# Side-chain changes in a minibinder against a PaaI family thioesterase

Target, a PaaI family thioesterase: MLVEANELEALLRSLPFTRRLGIQVVELGDGTCTVRVPFKKHFERPGGIVSGDVYMTAADVAFWLAIKTFAGLEDASVTSQLNTAFLAAARREPIVCRATVLKRGRRVVYGVAECMAGERLLTHHTLSYMRP

Starting binder: MNVIYLEGNKFYFKVKEGDETFYSVATKDSSDGDNLSFTIRLRKGYEFTFSGTPKYDEEYDDYYFPDPDATLKKIQ

A model of the two together, with the target as the first chain:
């Protein structure tokens, strides 16, 4: 069963929280997903920087979708751990997050994600998902 | 149950048939004014046909279709 970017974008829009973020699915691979989050004013903290929860959400969504590339659209795994290193901030600009699944365990799926603005690394994440 | 929502010129939809759930997007054809009409192939041999005029729901900041014409058929 293949998943397509349009299917995944429609899934994101079907959920109020991810709809509000405007997340775009840019690229899919086997166990990989790259999303783009366009800048929105409600992301902004004082000083014009993008709030930290935007990076964490982008990473979690990208990883969640990366799992679907090999587990199918109806995969029911859920986040069990998300760790974030905040290295730099985006400033009124879109971010791109690439997630990569590194281990496809029977109960635990583990991997990483990185948020970028252009070529600047903003965040690095480790993620674990639990399969039901 | 069928759920349709509009963002810009894109119509994102979620369609259910029994235990199957389908997600896809259609692009609004501006030549039809405010009406949205399309037929699209989905996975597993399904075809979805839709026609309707969206209305804006201020309470939910979202669109709905008060009188849609929608058909989901399995074409194998």
């Amino acid at each position: 069963m293949l998943v397509e970017a349009n299917e995944l974008e429609a899934l994101l829009r079907s959920l109020p929280f991810t709809r509000r973020l405007g997340i775009q699915v840019v690229e899919l691979g086997d166990g990989t997903c790259t999303v783009r989050v366009p800048f929105k004013k409600h992301f902004e903290r004082p000083g014009g920087i993008v709030s930290g929860d935007v990076y964490m959400t982008a990473a979690d969504v990208a990883f969640w979708l990366a799992i679907k590339t090999f587990a199918g659209l109806e995969d029911a795994s859920v986040t069990s751990q998300l760790n974030t290193a905040f290295l730099a901030a985006a400033r009124r600009e879109p971010i791109v997050c690439r997630a990569t699944v590194l281990k496809r365990g029977r109960r635990v799926v583990y991997g990483v994600a990185e948020c970028m603005a252009g070529e600047r690394l903003l965040t690095h994440h480790t993620l674990s998902y639990m399969r039901p | 149950m069928n759920v349709i929502y509009l963002e810009g010129n894109k119509f994102y939809f979620k369609v259910k048939e029994g235990d199957e759930t389908f997600y896809s997007v259609a692009t609004k054809d501006s030549s039809d004014g405010d009406n949205l009409s399309f037929t699209i192939r989905l996975r597993k041999g399904y075809e979805f046909t839709f026609s309707g005029t969206p209305k804006y729901d201020e309470e939910y900041d979202d669109y709905y279709f008060p009188d849609p014409d929608a058909t989901l058929k399995k074409i194998q």

All structures and binding effects here are computed rather than measured, and may be mistaken.

## Alanine in place of Ser24

The first trial changes the binder's Ser24, a third-strand residue that grazes the target's Asn6 and Ala10. Predicted affinity falls, and the starting design remains the baseline. The variant cannot be placed reliably on the target, so the hydroxyl may matter more than its faint contacts suggest.

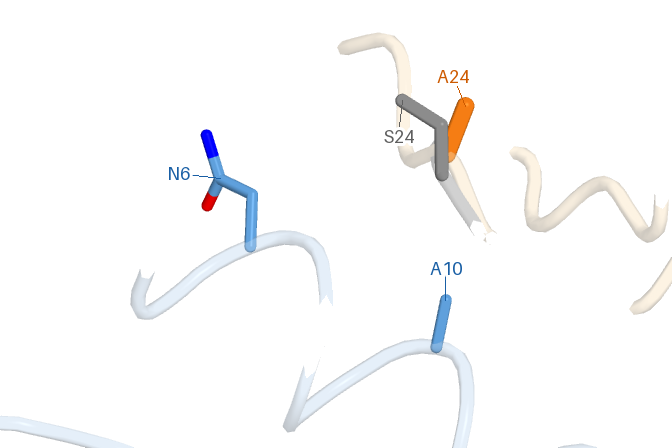
Alanine in place of Ser24 near target Asn6 and Ala10, with the old side chain gray, the new one orange and target residues blue. The close-ups each come from a single predicted structure, whose polar contacts are dashed; the description keeps to bonds found in a majority of the models.

## Glutamine, tryptophan and threonine in place of Glu7, Tyr12 and Ser24

Alongside Ser24, this trial changes binder Glu7, which forms a salt bridge with target Arg13, and binder Tyr12, which lies against target Glu9, Ala10 and Arg13 and hydrogen-bonds to Glu9. The combination ranks worse. Its binding position is uncertain, and the lost charge cannot be separated from the added bulk as a cause.

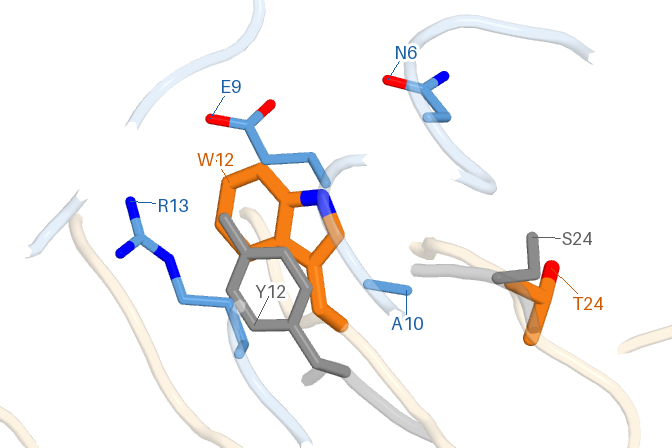
Tryptophan and threonine in place of Tyr12 and Ser24, with target Asn6, Glu9, Ala10 and Arg13.

## Threonine, glutamine and serine in place of Val25, Leu36 and Asp57

Of these binder residues, only Val25 has a steady contact, with target Asn6. Predicted binding is stronger, and all three changes enter the baseline. Thr25 still meets Asn6, Gln36 and Ser57 make no lasting contact, and binder Tyr12 loses its hydrogen bond to Glu9. Threonine may suit a polar neighbor, but no single change can be credited.

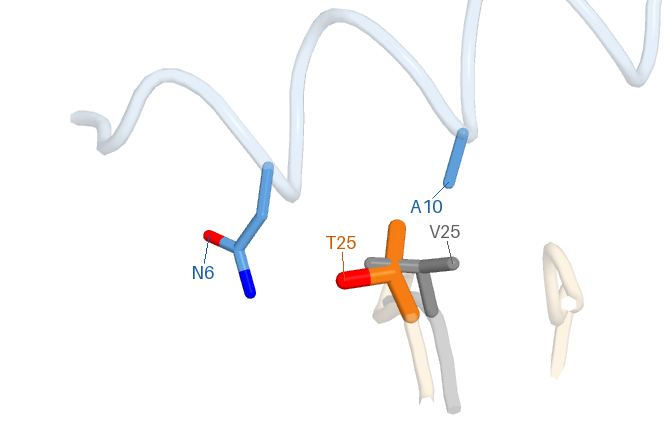
Threonine in place of Val25, with target Asn6 and Ala10.

## Glutamine in place of Thr25

The binder's Thr25 rests against target Asn6. With glutamine there, predicted affinity falls. Gln25 keeps the contact and adds a hydrogen bond to the Asn6 backbone, which perhaps fails to repay the cost of immobilizing a longer side chain.

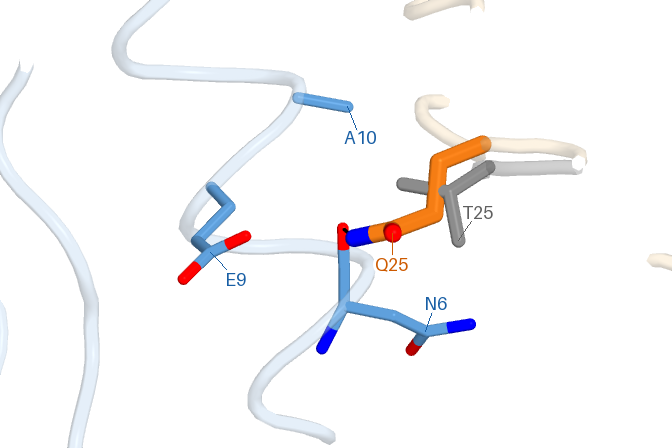
Glutamine in place of Thr25, with target Asn6, Glu9 and Ala10.

## Arginine, phenylalanine and histidine in place of Glu7, Tyr12 and Asp62

Binder Glu7 and Asp62 pair with target Arg13 and Arg19 respectively, while Tyr12 covers target Glu9, Ala10 and Arg13. The variant ranks far worse and has no dependable placement. Removing two acids and adding a positive charge plausibly disfavors this arginine-rich surface, though the individual effects are unresolved.

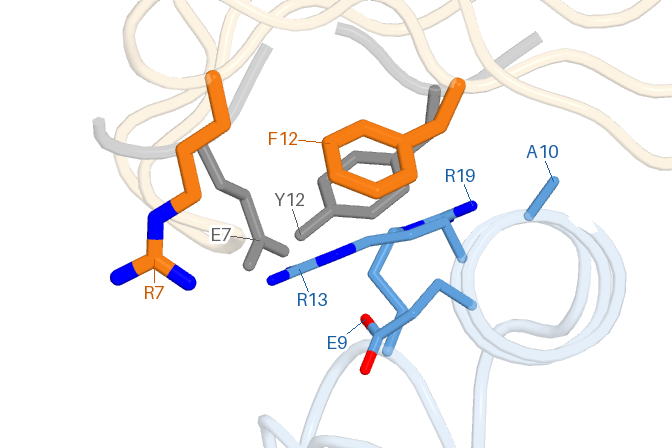
Phenylalanine and arginine in place of Tyr12 and Glu7, with target Glu9, Ala10, Arg13 and Arg19.

## Phenylalanine in place of Tyr60

Tyr60 sits in a binder loop, without steady target contact. The modelled interface improves, and Phe60 joins the baseline. Its ring settles against target Pro16, Arg19 and Arg20, probably because a ring without a hydroxyl better suits proline and the arginines' hydrocarbon stems. Elsewhere, binder Glu20 no longer lies near the like-charged target Glu74, while binder Arg43 loses its hydrogen bond to the target's Leu2 backbone and its close packing with target Glu7.

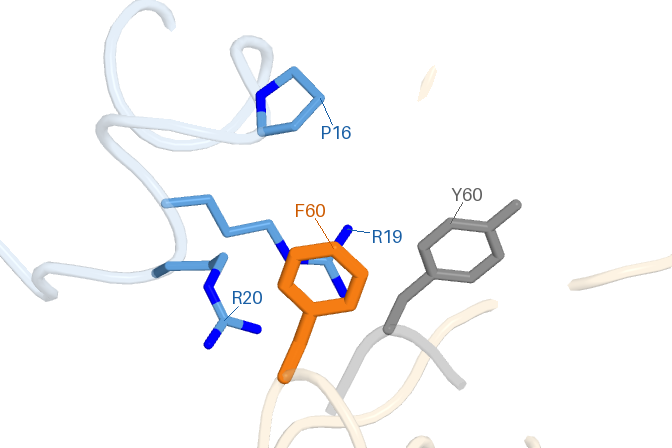
Phenylalanine in place of Tyr60 beside target Pro16, Arg19 and Arg20, with the old binder overlaid on the new pose.

## Arginine in place of Tyr12

From the binder's second strand, Tyr12 spans target Glu9, Ala10 and Arg13. Predicted binding is much weaker with arginine, and no reliable arrangement emerges. Although arginine could pair with Glu9, it likely covers Ala10 poorly and brings positive charge near Arg13.

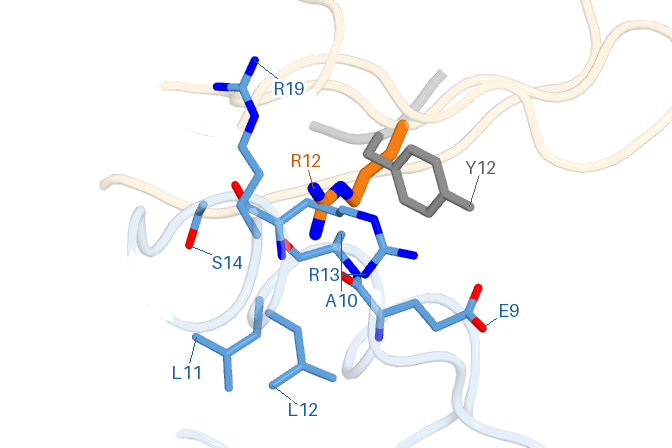
Arginine in place of Tyr12, overlaid on the earlier pose near target Glu9, Ala10 and Arg13.

## Tryptophan in place of Glu7

This trial changes only the first-strand binder residue that forms a salt bridge with target Arg13. Predicted affinity falls sharply. Trp7 lies against Arg13, but a neutral ring apparently cannot replace the charge pair.

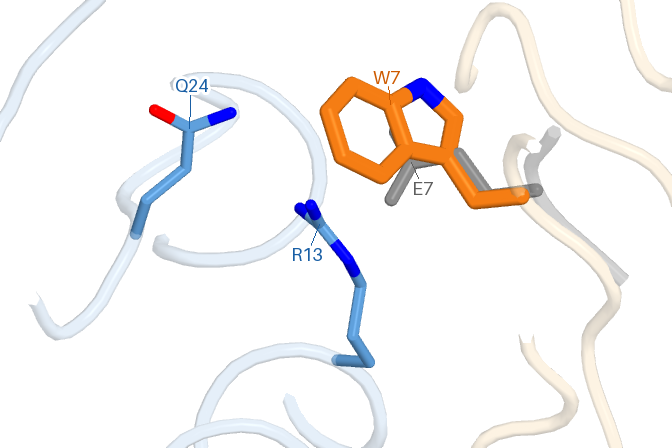
Tryptophan in place of Glu7, with target Arg13 and Gln24.

## Tyrosine in place of Thr25

The change puts a ring where binder Thr25 meets target Asn6. The modelled interface deteriorates greatly. Tyr25 reaches both Asn6 and Glu9, binder Tyr12 regains its bond to Glu9, and binder Tyr23 meets target Ser14. However, binder Tyr5 and Phe60 lose contacts with Arg19, and binder Lys14 leaves Ser14. The bulk probably shifts the binder, which fits glutamine's poorer showing too.

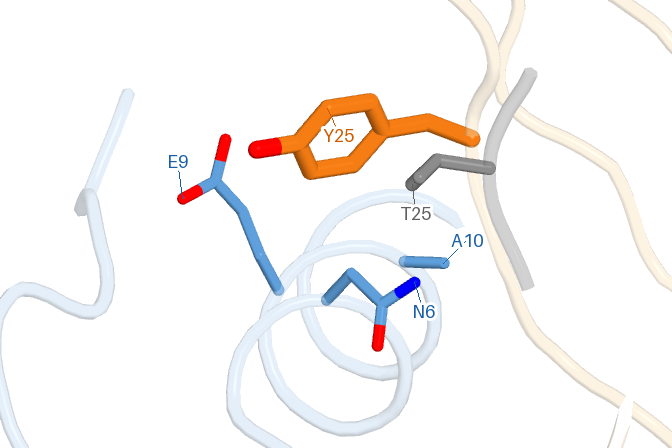
Tyrosine in place of Thr25, with target Asn6, Glu9 and Ala10.

## Methionine in place of Arg43

Arg43, on the binder's fourth strand, forms a salt bridge with the target's Glu7. Methionine ranks worse. It only brushes that glutamate, suggesting that length without charge is insufficient.

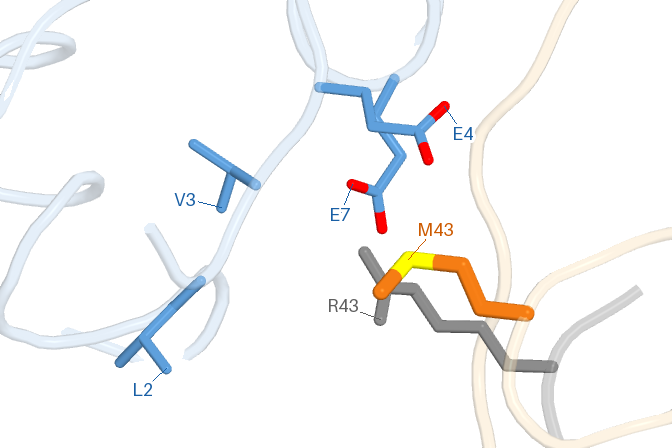
Methionine in place of Arg43, with target Leu2, Val3, Glu4 and Glu7.

## Alanine in place of Glu59

The binder's loop residue Glu59 lightly touches target Arg20. With alanine, predicted binding is weaker. The contact disappears, as do those of binder Phe60 with Arg20, Tyr5 with Arg19 and Lys14 with Ser14, though binder Val3 gains one with Ser14. The acid may help hold the loop near the arginines.

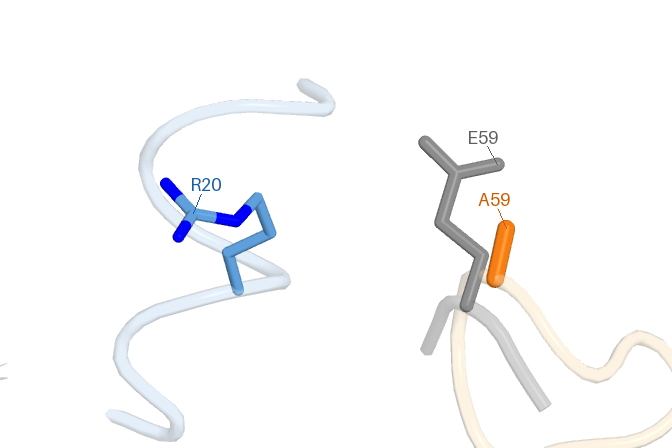
Alanine in place of Glu59, with target Arg20.

## Isoleucine in place of Arg43

This trial again changes the binder's salt-bridge partner for target Glu7. Predicted affinity falls steeply, and the binder's placement becomes uncertain. Isoleucine lacks both charge and reach, which may explain why it fares worse than methionine.

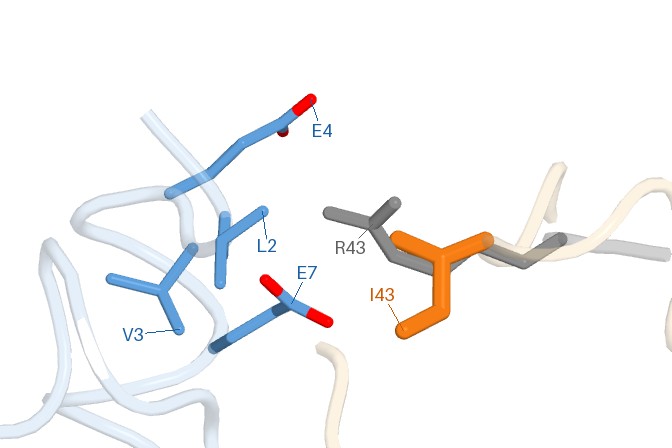
Isoleucine in place of Arg43, with target Leu2, Val3, Glu4 and Glu7.

## Glutamine in place of Phe60

Binder Phe60 lies across target Pro16, Arg19 and Arg20. The glutamine variant ranks far worse. Gln60 finds no steady partner, and hydrogen bonds from binder Tyr5 to Arg19 and Ser24 to Asn6 vanish, although binder Arg43 regains the Leu2 backbone. Like tyrosine, glutamine may be too polar for this patch.

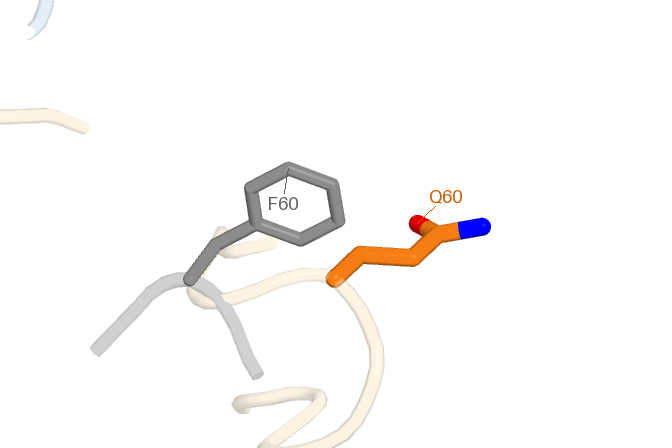
Glutamine in place of Phe60, with the old binder overlaid on the new pose and no target residue close enough to draw.

## Alanine, valine and tyrosine in place of Ser24, Thr25 and Phe60

In the baseline, binder Ser24 hydrogen-bonds to target Asn6, Thr25 rests on that same residue, and Phe60 covers Pro16, Arg19 and Arg20. Predicted binding is much weaker. Val25 keeps its contact, but Ala24 merely skims Ala10 and Tyr60 disengages. Binder Tyr5 loses its bond to Arg19 and binder Glu20 again nears target Glu74; added contacts from binder Glu7 to Arg13 and Tyr12 to Glu9 do not compensate. Earlier trials implicate both Ala24 and Tyr60, but their shares are unknown.

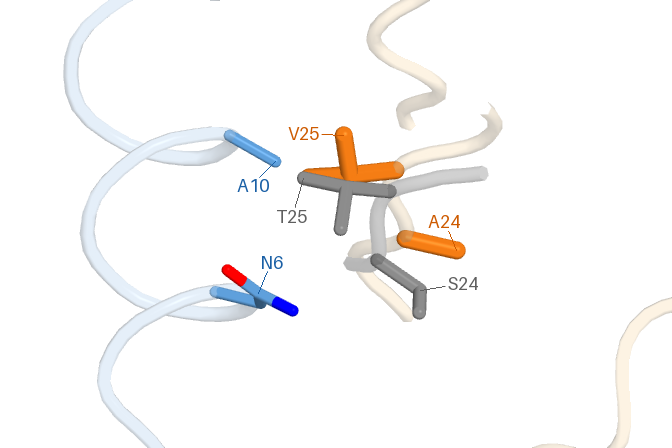
Valine and alanine in place of Thr25 and Ser24, with target Asn6 and Ala10.

## Phenylalanine in place of Ser24

Here the binder's hydroxyl that bonds to target Asn6 gives way to a ring. The modelled interface deteriorates markedly. Phe24 scarcely reaches Ala10, while binder Tyr5 and Asp62 lose their bonds to Arg19 and Phe60 leaves Arg20. Together with the alanine result, this suggests a site suited to a small hydrogen-bonding residue.

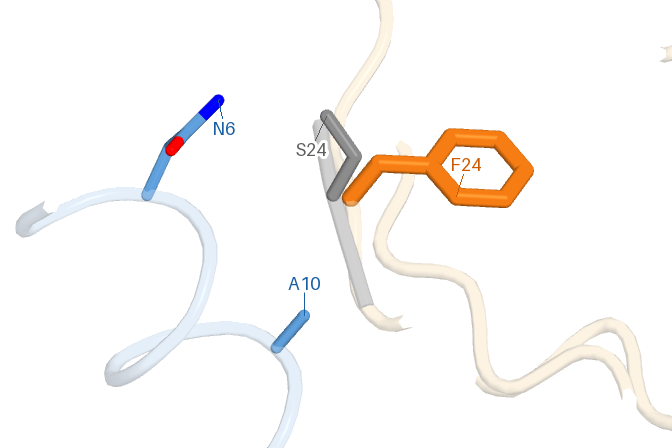
Phenylalanine in place of Ser24, with target Asn6 and Ala10.

## Leucine in place of Val3

Val3, on the binder's first strand, has no persistent target contact. Predicted affinity rises, and Leu3 is carried forward. The longer side chain just reaches target Ser14, a contact too faint to explain the gain with certainty.

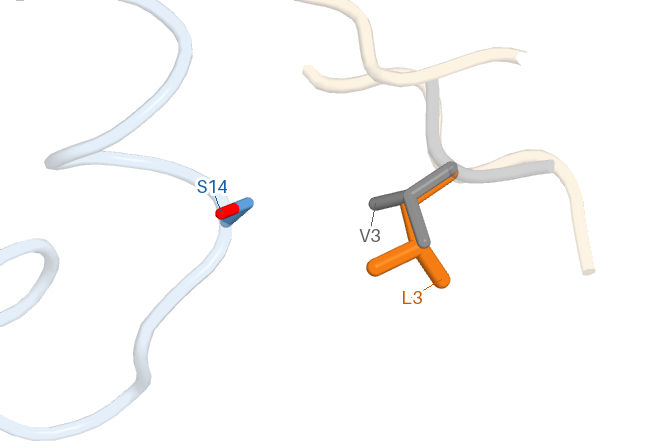
Leucine in place of Val3, with target Ser14.

## Alanine in place of Phe13

The binder's second-strand Phe13 makes only glancing contact with target Ala10. Alanine ranks far worse and yields no trustworthy complex. That contact hardly explains the loss; the ring may instead support the binder's fold.

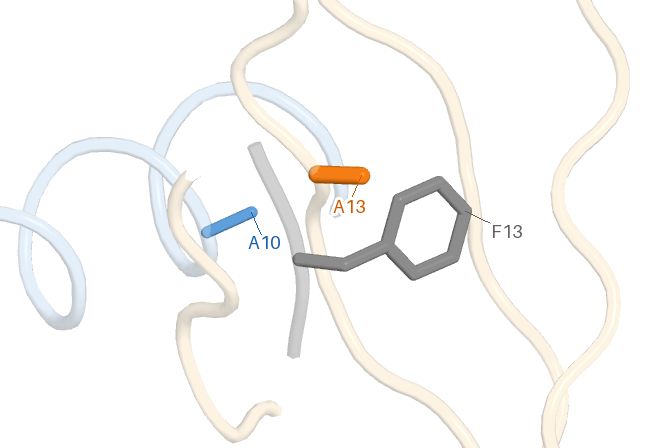
Alanine in place of Phe13, overlaid on the earlier pose near target Ala10.

## What the target asks of a binder

The best design carries Leu3, Thr25, Gln36, Ser57 and Phe60. It ranks far better than the start, and its interface is predicted with confidence.

Final binder: MNLIYLEGNKFYFKVKEGDETFYSTATKDSSDGDNQSFTIRLRKGYEFTFSGTPKYSEEFDDYYFPDPDATLKKIQ

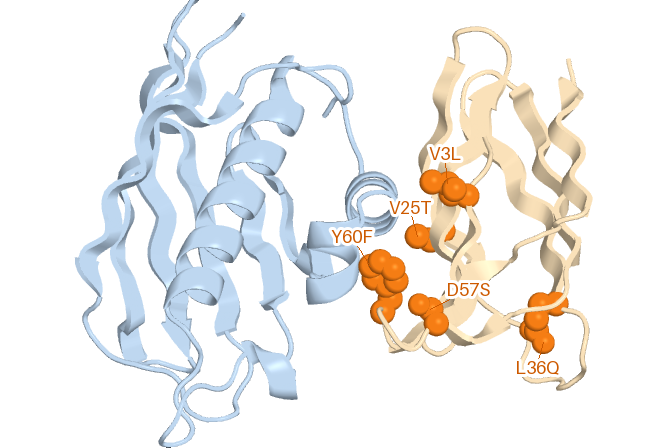
The final complex, with the target pale blue, the binder pale orange and side chains that differ from the start as orange spheres.

The predictions favor complementary charges along the target's helical face. Binder Glu7, Asp62 and Glu59 pair with target Arg13, Arg19 and Arg20, while binder Arg43 and Lys10 pair with target Glu7 and Glu9. Single changes support keeping the charges at binder positions 7, 43 and 59.

Aromatic binder residues supply much of the packing: Tyr12 over Glu9, Ala10 and Arg13, and a hydroxyl-free Phe60 over Pro16, Arg19 and Arg20. Tyr5 on Arg13 and Arg19, and Tyr23 on target Glu7, Ala10, Leu11 and Leu73, also contribute contacts but are untested. Near target Asn6, the predictions favor serine at binder position 24 and a compact residue such as threonine at 25. They also favor leucine at 3 and keeping Phe13.

They disfavor bulk at binder positions 24 and 25, arginine at 12, polar groups at 60, and trading salt bridges for uncharged side chains, even when the replacement still touches the target.